# A nanobody against a FabA-like domain protein

A glutamate sits on a loop at the edge of a set of β-strands in our target, a FabA-like domain protein from Bacteroidales. The starting nanobody meets it with both CDR1 and CDR3.

Target: MWLKDKYYKVLARHVSEGCTVFRIALLPDCEVYRGHFPGKPVCPGAFNIQMVKECAMEVSGKALCIRTIKQCRLTAVVSPCTCAELDVAVSLSPVEDGLEVRARVADGEQVYMEYKGLMTVV

Starting nanobody: QVQLVESGGGLVQPGGSLRLSCAASRSIRNFYLAGWYRQAPGKERESVASHYLSGRTKYADSVKGRFTISRDNAKNTVYLQMNSLKPEDTAVYYCTTGRNAFAPLSWGQGTQVTVSS

Folding the sequences together gives this model.
């Protein structure tokens, strides 16, 4: 896990019908904010994609590699200064060559990222 | 599929209270979300209250401190306790559930709440 406990911290995990939801805290002291952006921390989309992969690895119990990103919609800007906690919902479906992963990064009705893609076992 | 039936609506004076109930046709114990929306005449439907599987709740600013959402998983029922009611709370109230974070919301038929001044 590259970002766990550096960029985000897992506060709780809940299993619903057809998905797992991680409640996470964004860590405002993460070094990425020195460059993205000085004085104005903004969560990078690439870091949120990596966070989704790490949550998928927690759910599956497997090391995963992103093979294809079918959809990644950044629907709003998120910052640790404006949103301290997020839900990362992850749904995994077995497919011929790995796992189809759907994910949603949100806080209540405010959606920040929608993701769909293929990950393979490393 | 879940079917949702609301009850408990009616006419109430300003400052009064009502408790709405939403009976689900099956277990909603592991549903990601249960919630209430409302729609006043000529207005867009709006989220009023949400209760997540985690136990976390969210409320529209206009109802914070006055409304409380809860679930009773043993009874497969979602409640909305509405206190200190105002004329602007007059609307049809809809119960909703989301089986998971990706599925469309399921909706009840609605119950009318009227707060007369």
């Amino acid at each position: 896990m590259w970002l766990k406990d550096k960029y985000y911290k897992v506060l709780a995990r809940h299993v619903s019908e057809g998905c797992t939801v991680f409640r996470i805290a964004l860590l405002p002291d993460c070094e990425v904010y020195r460059g993205h952006f000085p004085g104005k921390p903004v969560c990078p989309g690439a870091f949120n994609i990596q966070m989704v992969k790490e949550c998928a690895m927690e759910v599956s119990g497997k090391a995963l590699c992103i093979r294809t990103i079918k959809q990644c919609r950044l629907t709003a800007v998120v910052s640790p200064c404006t949103c301290a906690e997020l839900d990362v919902a992850v749904s995994l479906s077995p497919v011929e060559d790995g796992l189809e992963v759907r994910a949603r990064v949100a806080d209540g009705e405010q959606v920040y990222m929608e993701y769909k893609g293929l990950m393979t076992v490393v | 599929q879940v079917q949702l039936v609301e009850s408990g609506g009616g006419l109430v004076q300003p400052g009064g209270s009502l408790r709405l109930s939403c009976a689900a046709s099956r277990s909603i114990r592991n549903f990601y979300l249960a919630g209430w929306y409302r729609q006043a005449p000529g207005k867009e439907r709006e989220s009023v209250a949400s209760h997540y599987l985690s136990g976390r709740t969210k409320y529209a600013d206009s109802v914070k401190g006055r409304f409380t959402i809860s679930r009773d998983n043993a009874k497969n029922t979602v409640y909305l306790q509405m206190n200190s009611l105002k004329p602007e709370d007059t609307a049809v109230y809809y119960c909703t559930t989301g089986r998971n974070a990706f599925a469309p919301l399921s909706w009840g038929q609605g119950t009318q709440v009227t707060v007369s001044s």

Every structure and outcome here reflects a prediction model's reading of the interface, and none is an experimental measurement. Numbering is sequential along each chain. Mutations are always in the nanobody, and each design is compared with the current lead, initially the starting sequence.

## Around the target's E17 loop

In F31R+A101E, the original F31 rests against target E17, while A101's backbone hydrogen-bonds to target R104. The pair is predicted to be strongly deleterious. No reliable binding pose emerges, and either new charge could be responsible.

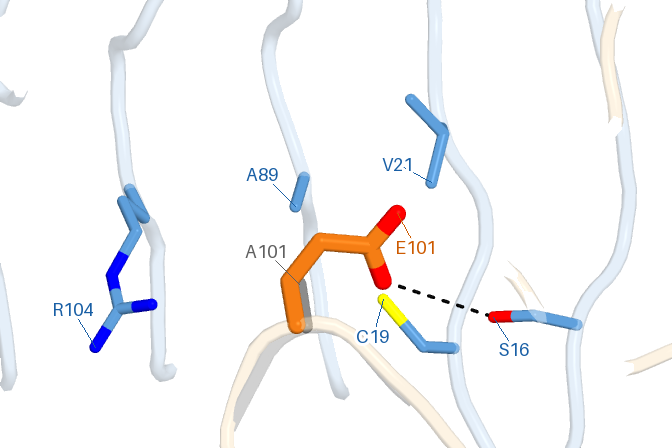
A101E near target C19, A89 and R104, with the old side chain gray, the new one orange and target residues blue. Each close-up shows one of several predicted models, with close polar atoms joined by dashes; the text counts only contacts that most of the models share.

N30T replaces an asparagine that only grazes target V15, S16 and E17. It is predicted to be neutral, and the lead stands. Threonine grazes the same residues, suggesting this side chain contributes little.

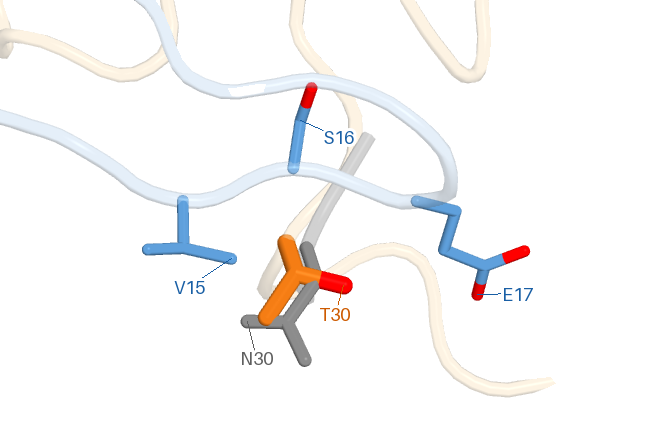
N30T beside target V15, S16 and E17.

## CDR2 and the target's R23 and D87

Y32L+L53N+R56I+N100D reaches across all three CDRs. Y32 lies on target V21, L53 on H14 and S16, and N100 on C19 and E17, whose backbone it hydrogen-bonds. R56 forms salt bridges with target D87 and D107 but presses against the like-charged R23. The set is predicted to be severely deleterious. The model cannot place the nanobody confidently, and no single mutation can be blamed.

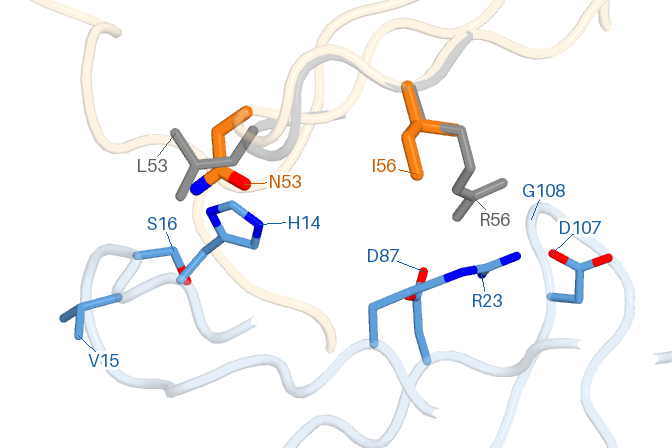
R56I and L53N overlaid on the lead's pose, near target H14, R23, D87 and D107.

R56P+R99V removes that same arginine and another that leans on target E17. This is predicted to be beneficial and becomes the current lead. V99 still contacts E17, while P56 brushes R23. Binder S54 gains a hydrogen bond to target D87, though it loses its packing on H14, as F31 does on E17. Relief from repulsion by R23 may outweigh the lost salt bridges, but neither mutation is tested alone.

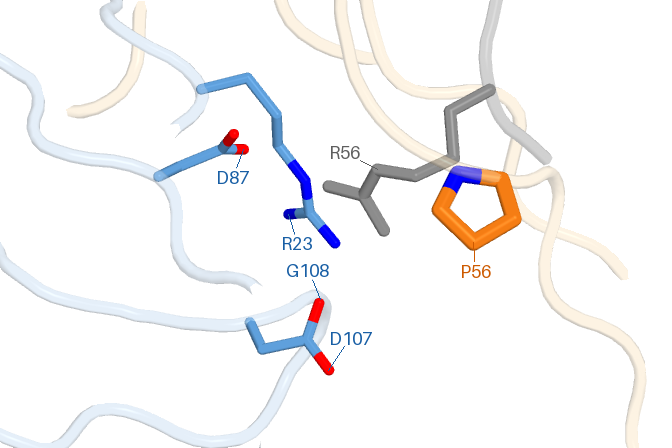
R56P near target R23, D87 and D107.

Next comes F31L+Y32S+Y52G+G55R. F31 and G55 skim target E17 and R23, respectively. Y32 lies on V21 and now hydrogen-bonds to D87, and Y52 covers G108. The combination is predicted to be highly deleterious. It yields no dependable pose, perhaps because three aromatic rings vanish while a positive charge arrives near R23.

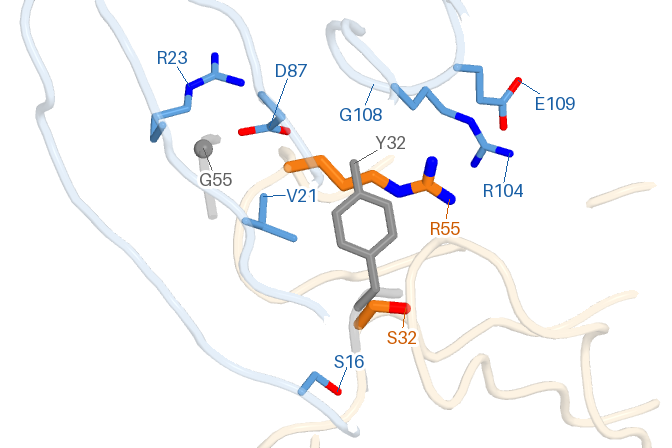
Y32S and G55R near target V21, R23 and D87.

S54T adds a methyl group to the serine that hydrogen-bonds to target D87. Predicted to be beneficial, it takes over as lead. Threonine keeps the bond and also nestles against target H14, V21, R23 and D87. The methyl probably fills spare room without sacrificing the hydroxyl.

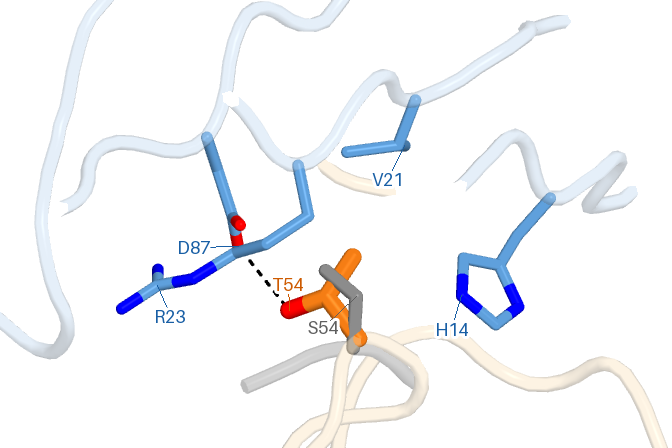
S54T among target H14, V21, R23 and D87.

## The target's G108–E109 loop and its neighbors

R26K+Y52L changes an arginine salt-bridged to target E17 and the tyrosine over G108. Together they are predicted to be strongly deleterious. K26 finds no stable partner, and L52 only skims target R23, D87 and G108. New hydrogen bonds to target S16 and E109 elsewhere apparently cannot compensate.

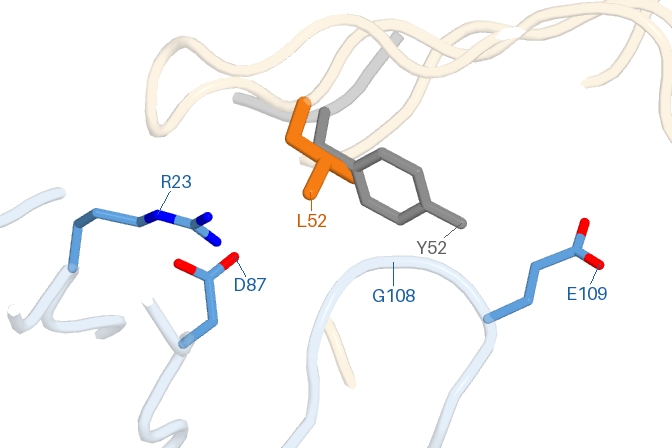
Y52L near target R23, D87, G108 and E109.

Y52R alters only the tyrosine on target G108, and is predicted to be deleterious. Arginine still reaches G108, and backbone hydrogen bonds to target H14 and S16 appear elsewhere. However, binder Y32 loses its packing on D87, and T54 on both R23 and D87. The flat ring may help seat these neighbors.

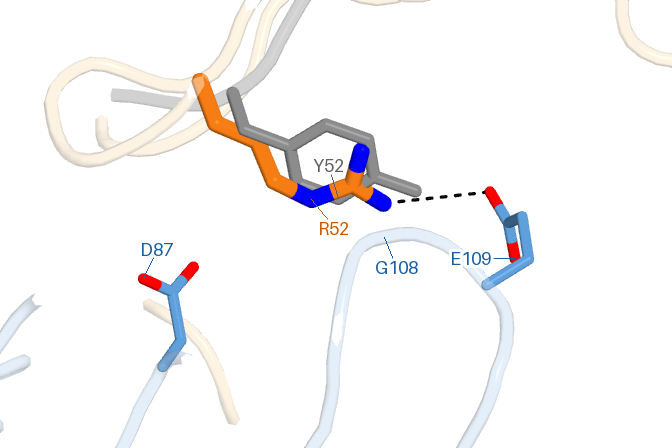
Y52R near target D87, G108 and E109.

In N30D+S50R, both original residues are peripheral: N30 by target V15, S16 and E17, and S50 by E109. This design is predicted to be deleterious. D30 makes a backbone hydrogen bond to S16, and R50 a salt bridge to E109. Yet binder S47 loses its bond to E109, and Y32 and T54 stop packing on D87. The new contacts seem to come at the expense of existing ones.

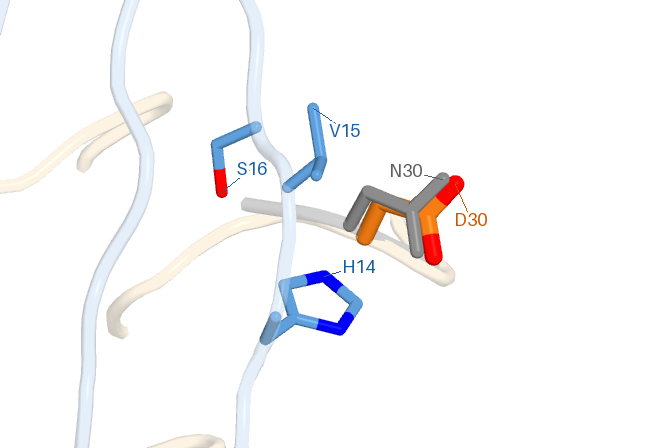
N30D beside target H14, V15 and S16.

## Across the target's strands

N30G+Y32Q replaces the same lightly engaged asparagine, plus the tyrosine that contacts target V21 and hydrogen-bonds to D87. The result is predicted to be sharply deleterious. G30 grazes target H14 and S16, Q32 hardly reaches V21 or D87, and binder T54 and P56 lose their packing on R23. Glutamine probably cannot replace tyrosine's reach and surface, though glycine's flexibility may contribute.

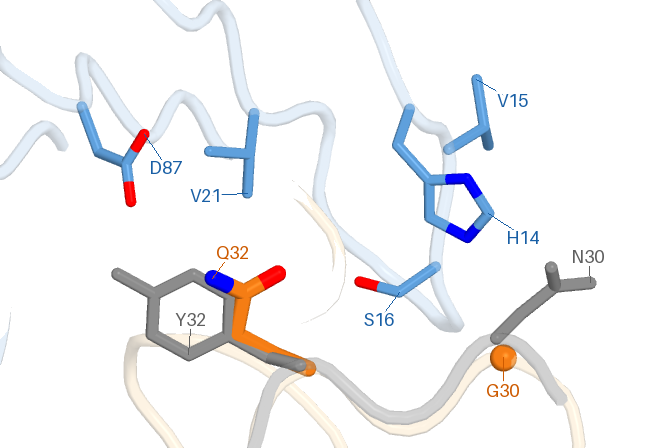
Y32Q and N30G near target H14, S16, V21 and D87.

R26Y+F102L involves the salt bridge to target E17 and a phenylalanine lying across target C19, A89, S91, R102, A103 and R104. It is predicted to be very deleterious. L102 touches all the same residues, but Y26 has no lasting contact, and packing on target D87 and R23 thins. The lost bridge, the smaller side chain or both could be responsible.

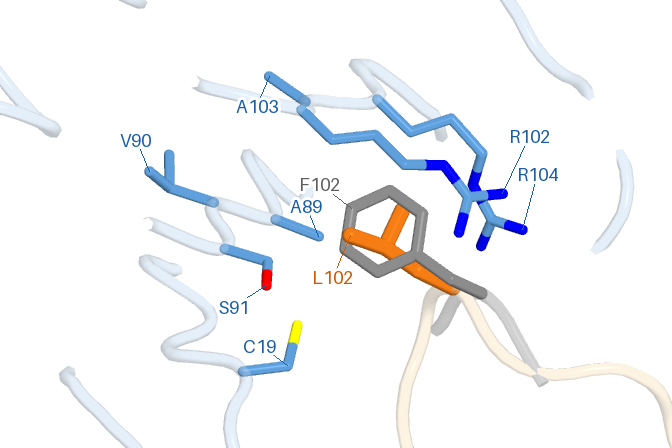
F102L against target C19, A89, S91 and R102–R104.

With Y52K+F102S, the rings on target G108 and the C19/A89 patch both change. The model predicts this to be strongly deleterious, with no convincing pose. Serine likely leaves much of that largely nonpolar patch uncovered, though the missing tyrosine could matter as much.

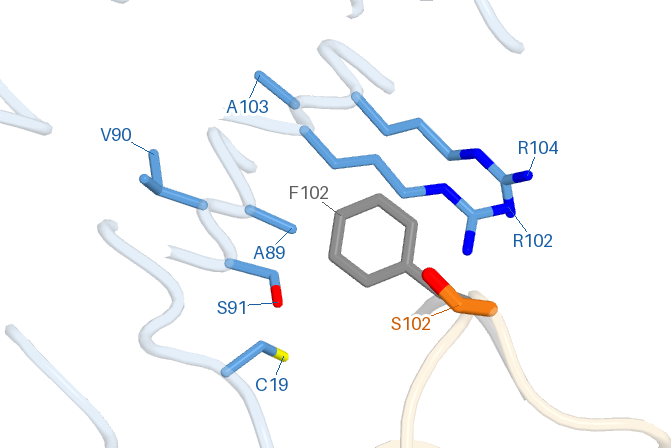
F102S overlaid on the lead's pose, near target C19, A89 and R104.

## From the target's H14 to E109

Three of the positions in N30F+F31L+Y52K+V99A border target E17, with V99 closely engaged, while Y52 rests on G108. The four are predicted to be heavily deleterious. The pose becomes uncertain, so contacts offer no explanation, although replacing Y52 has already proved unfavorable alone.

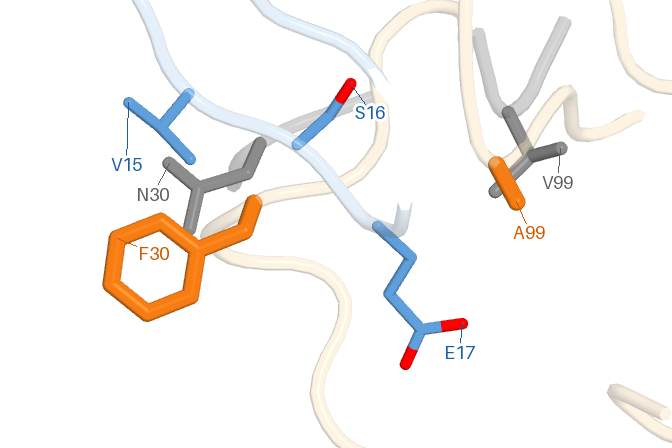
N30F and V99A near target V15, S16 and E17.

In F31L+L53M+T54S+N100P, F31 brushes target E17, L53 lies on H14, T54 fits among H14, V21, R23 and D87, and N100 contacts C19 and bonds to E17's backbone. This too is predicted to be strongly deleterious, leaving no trustworthy pose. It undoes the threonine's earlier gain, and proline cannot donate a hydrogen bond as asparagine can.

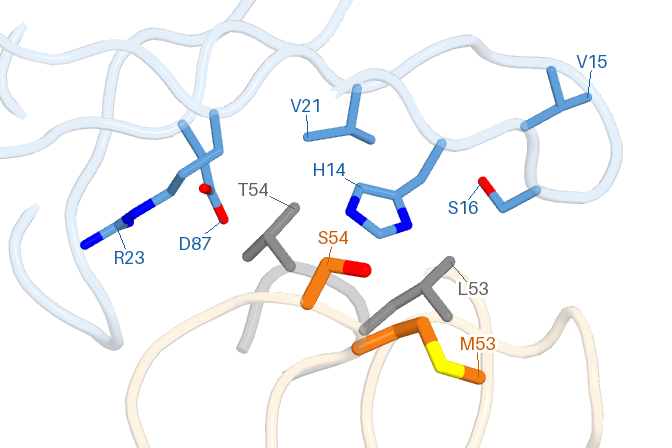
T54S and L53M overlaid on the lead's pose, near target H14, V21, R23 and D87.

L33M+A34V+L53I+L105K changes the leucine on target H14 and three residues with no consistent target contact. The design is predicted to be beneficial and becomes the current lead. K105 forms a salt bridge with target E109, M33 grazes it, I53 stays on H14, and V34 remains out of contact. Binder N30 and N100 also engage target S16. The salt bridge is a plausible contributor, but the four share the credit.

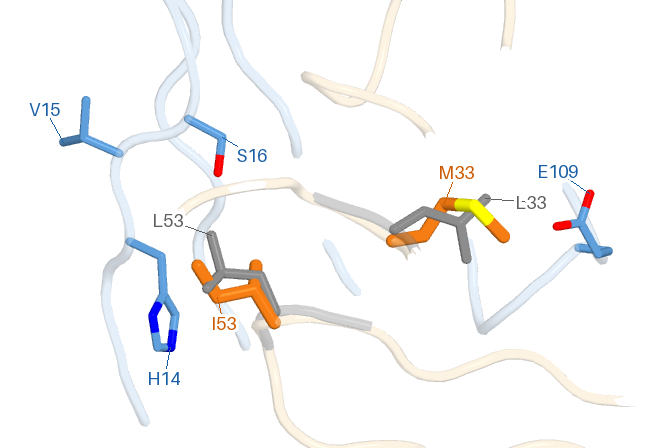
L53I and L33M near target H14 and E109.

F31L+Y32F+I53W+F102M alters residues that skim target S16 and E17, bond to D87, rest on H14 and cover the C19/A89 patch, respectively. It is predicted to be severely deleterious. No clear pose survives; the missing hydroxyl at 32, extra bulk at 53 and lost ring at 102 are all suspects.

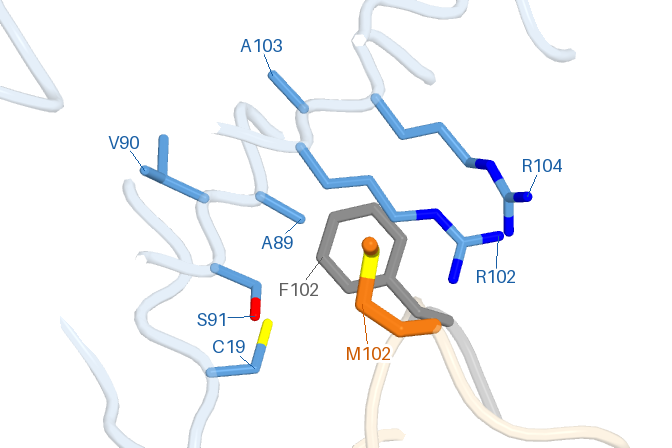
F102M overlaid on the lead's pose, near target C19, A89 and R104.

## What this target wants

The best design carries L33M+A34V+L53I+S54T+R56P+R99V+L105K. Its modeled interface is confident, and it is predicted to be a large improvement on the start.

Final nanobody: QVQLVESGGGLVQPGGSLRLSCAASRSIRNFYMVGWYRQAPGKERESVASHYITGPTKYADSVKGRFTISRDNAKNTVYLQMNSLKPEDTAVYYCTTGVNAFAPKSWGQGTQVTVSS

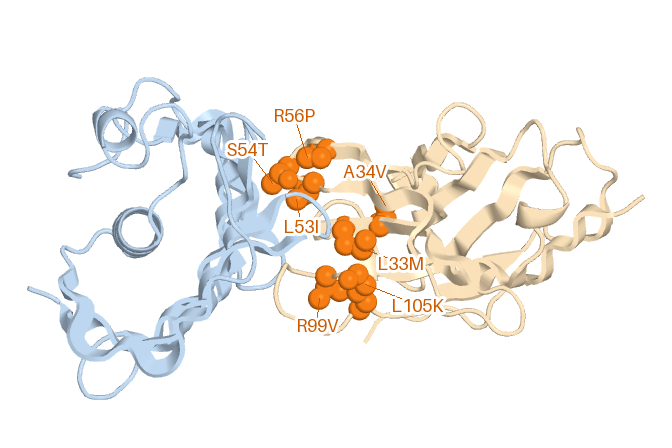
The final complex, with the target pale blue, the nanobody pale orange and side chains that differ from the start as orange spheres.

The predictions favor snug packing and hydrogen bonds around target D87, supplied by binder T54 and Y32, with an uncharged P56 beside target R23 and an aliphatic residue at 53 on H14. They favor binder Y52 over target G108, where it finally also hydrogen-bonds to E109, and F102 across the C19/A89 patch. Around the edges, binder R26, K58 and K105 pair with target E17, D107 and E109, while N100 holds E17's backbone and A101's backbone bonds to R104.

Only T54 and Y52 are supported by single mutations; the other preferences rest on combinations or modeled contacts. The predictions argue against stripping the aromatic rings, giving up R26, crowding target R23 with positive charge, or adding a salt bridge at the cost of the packing around D87.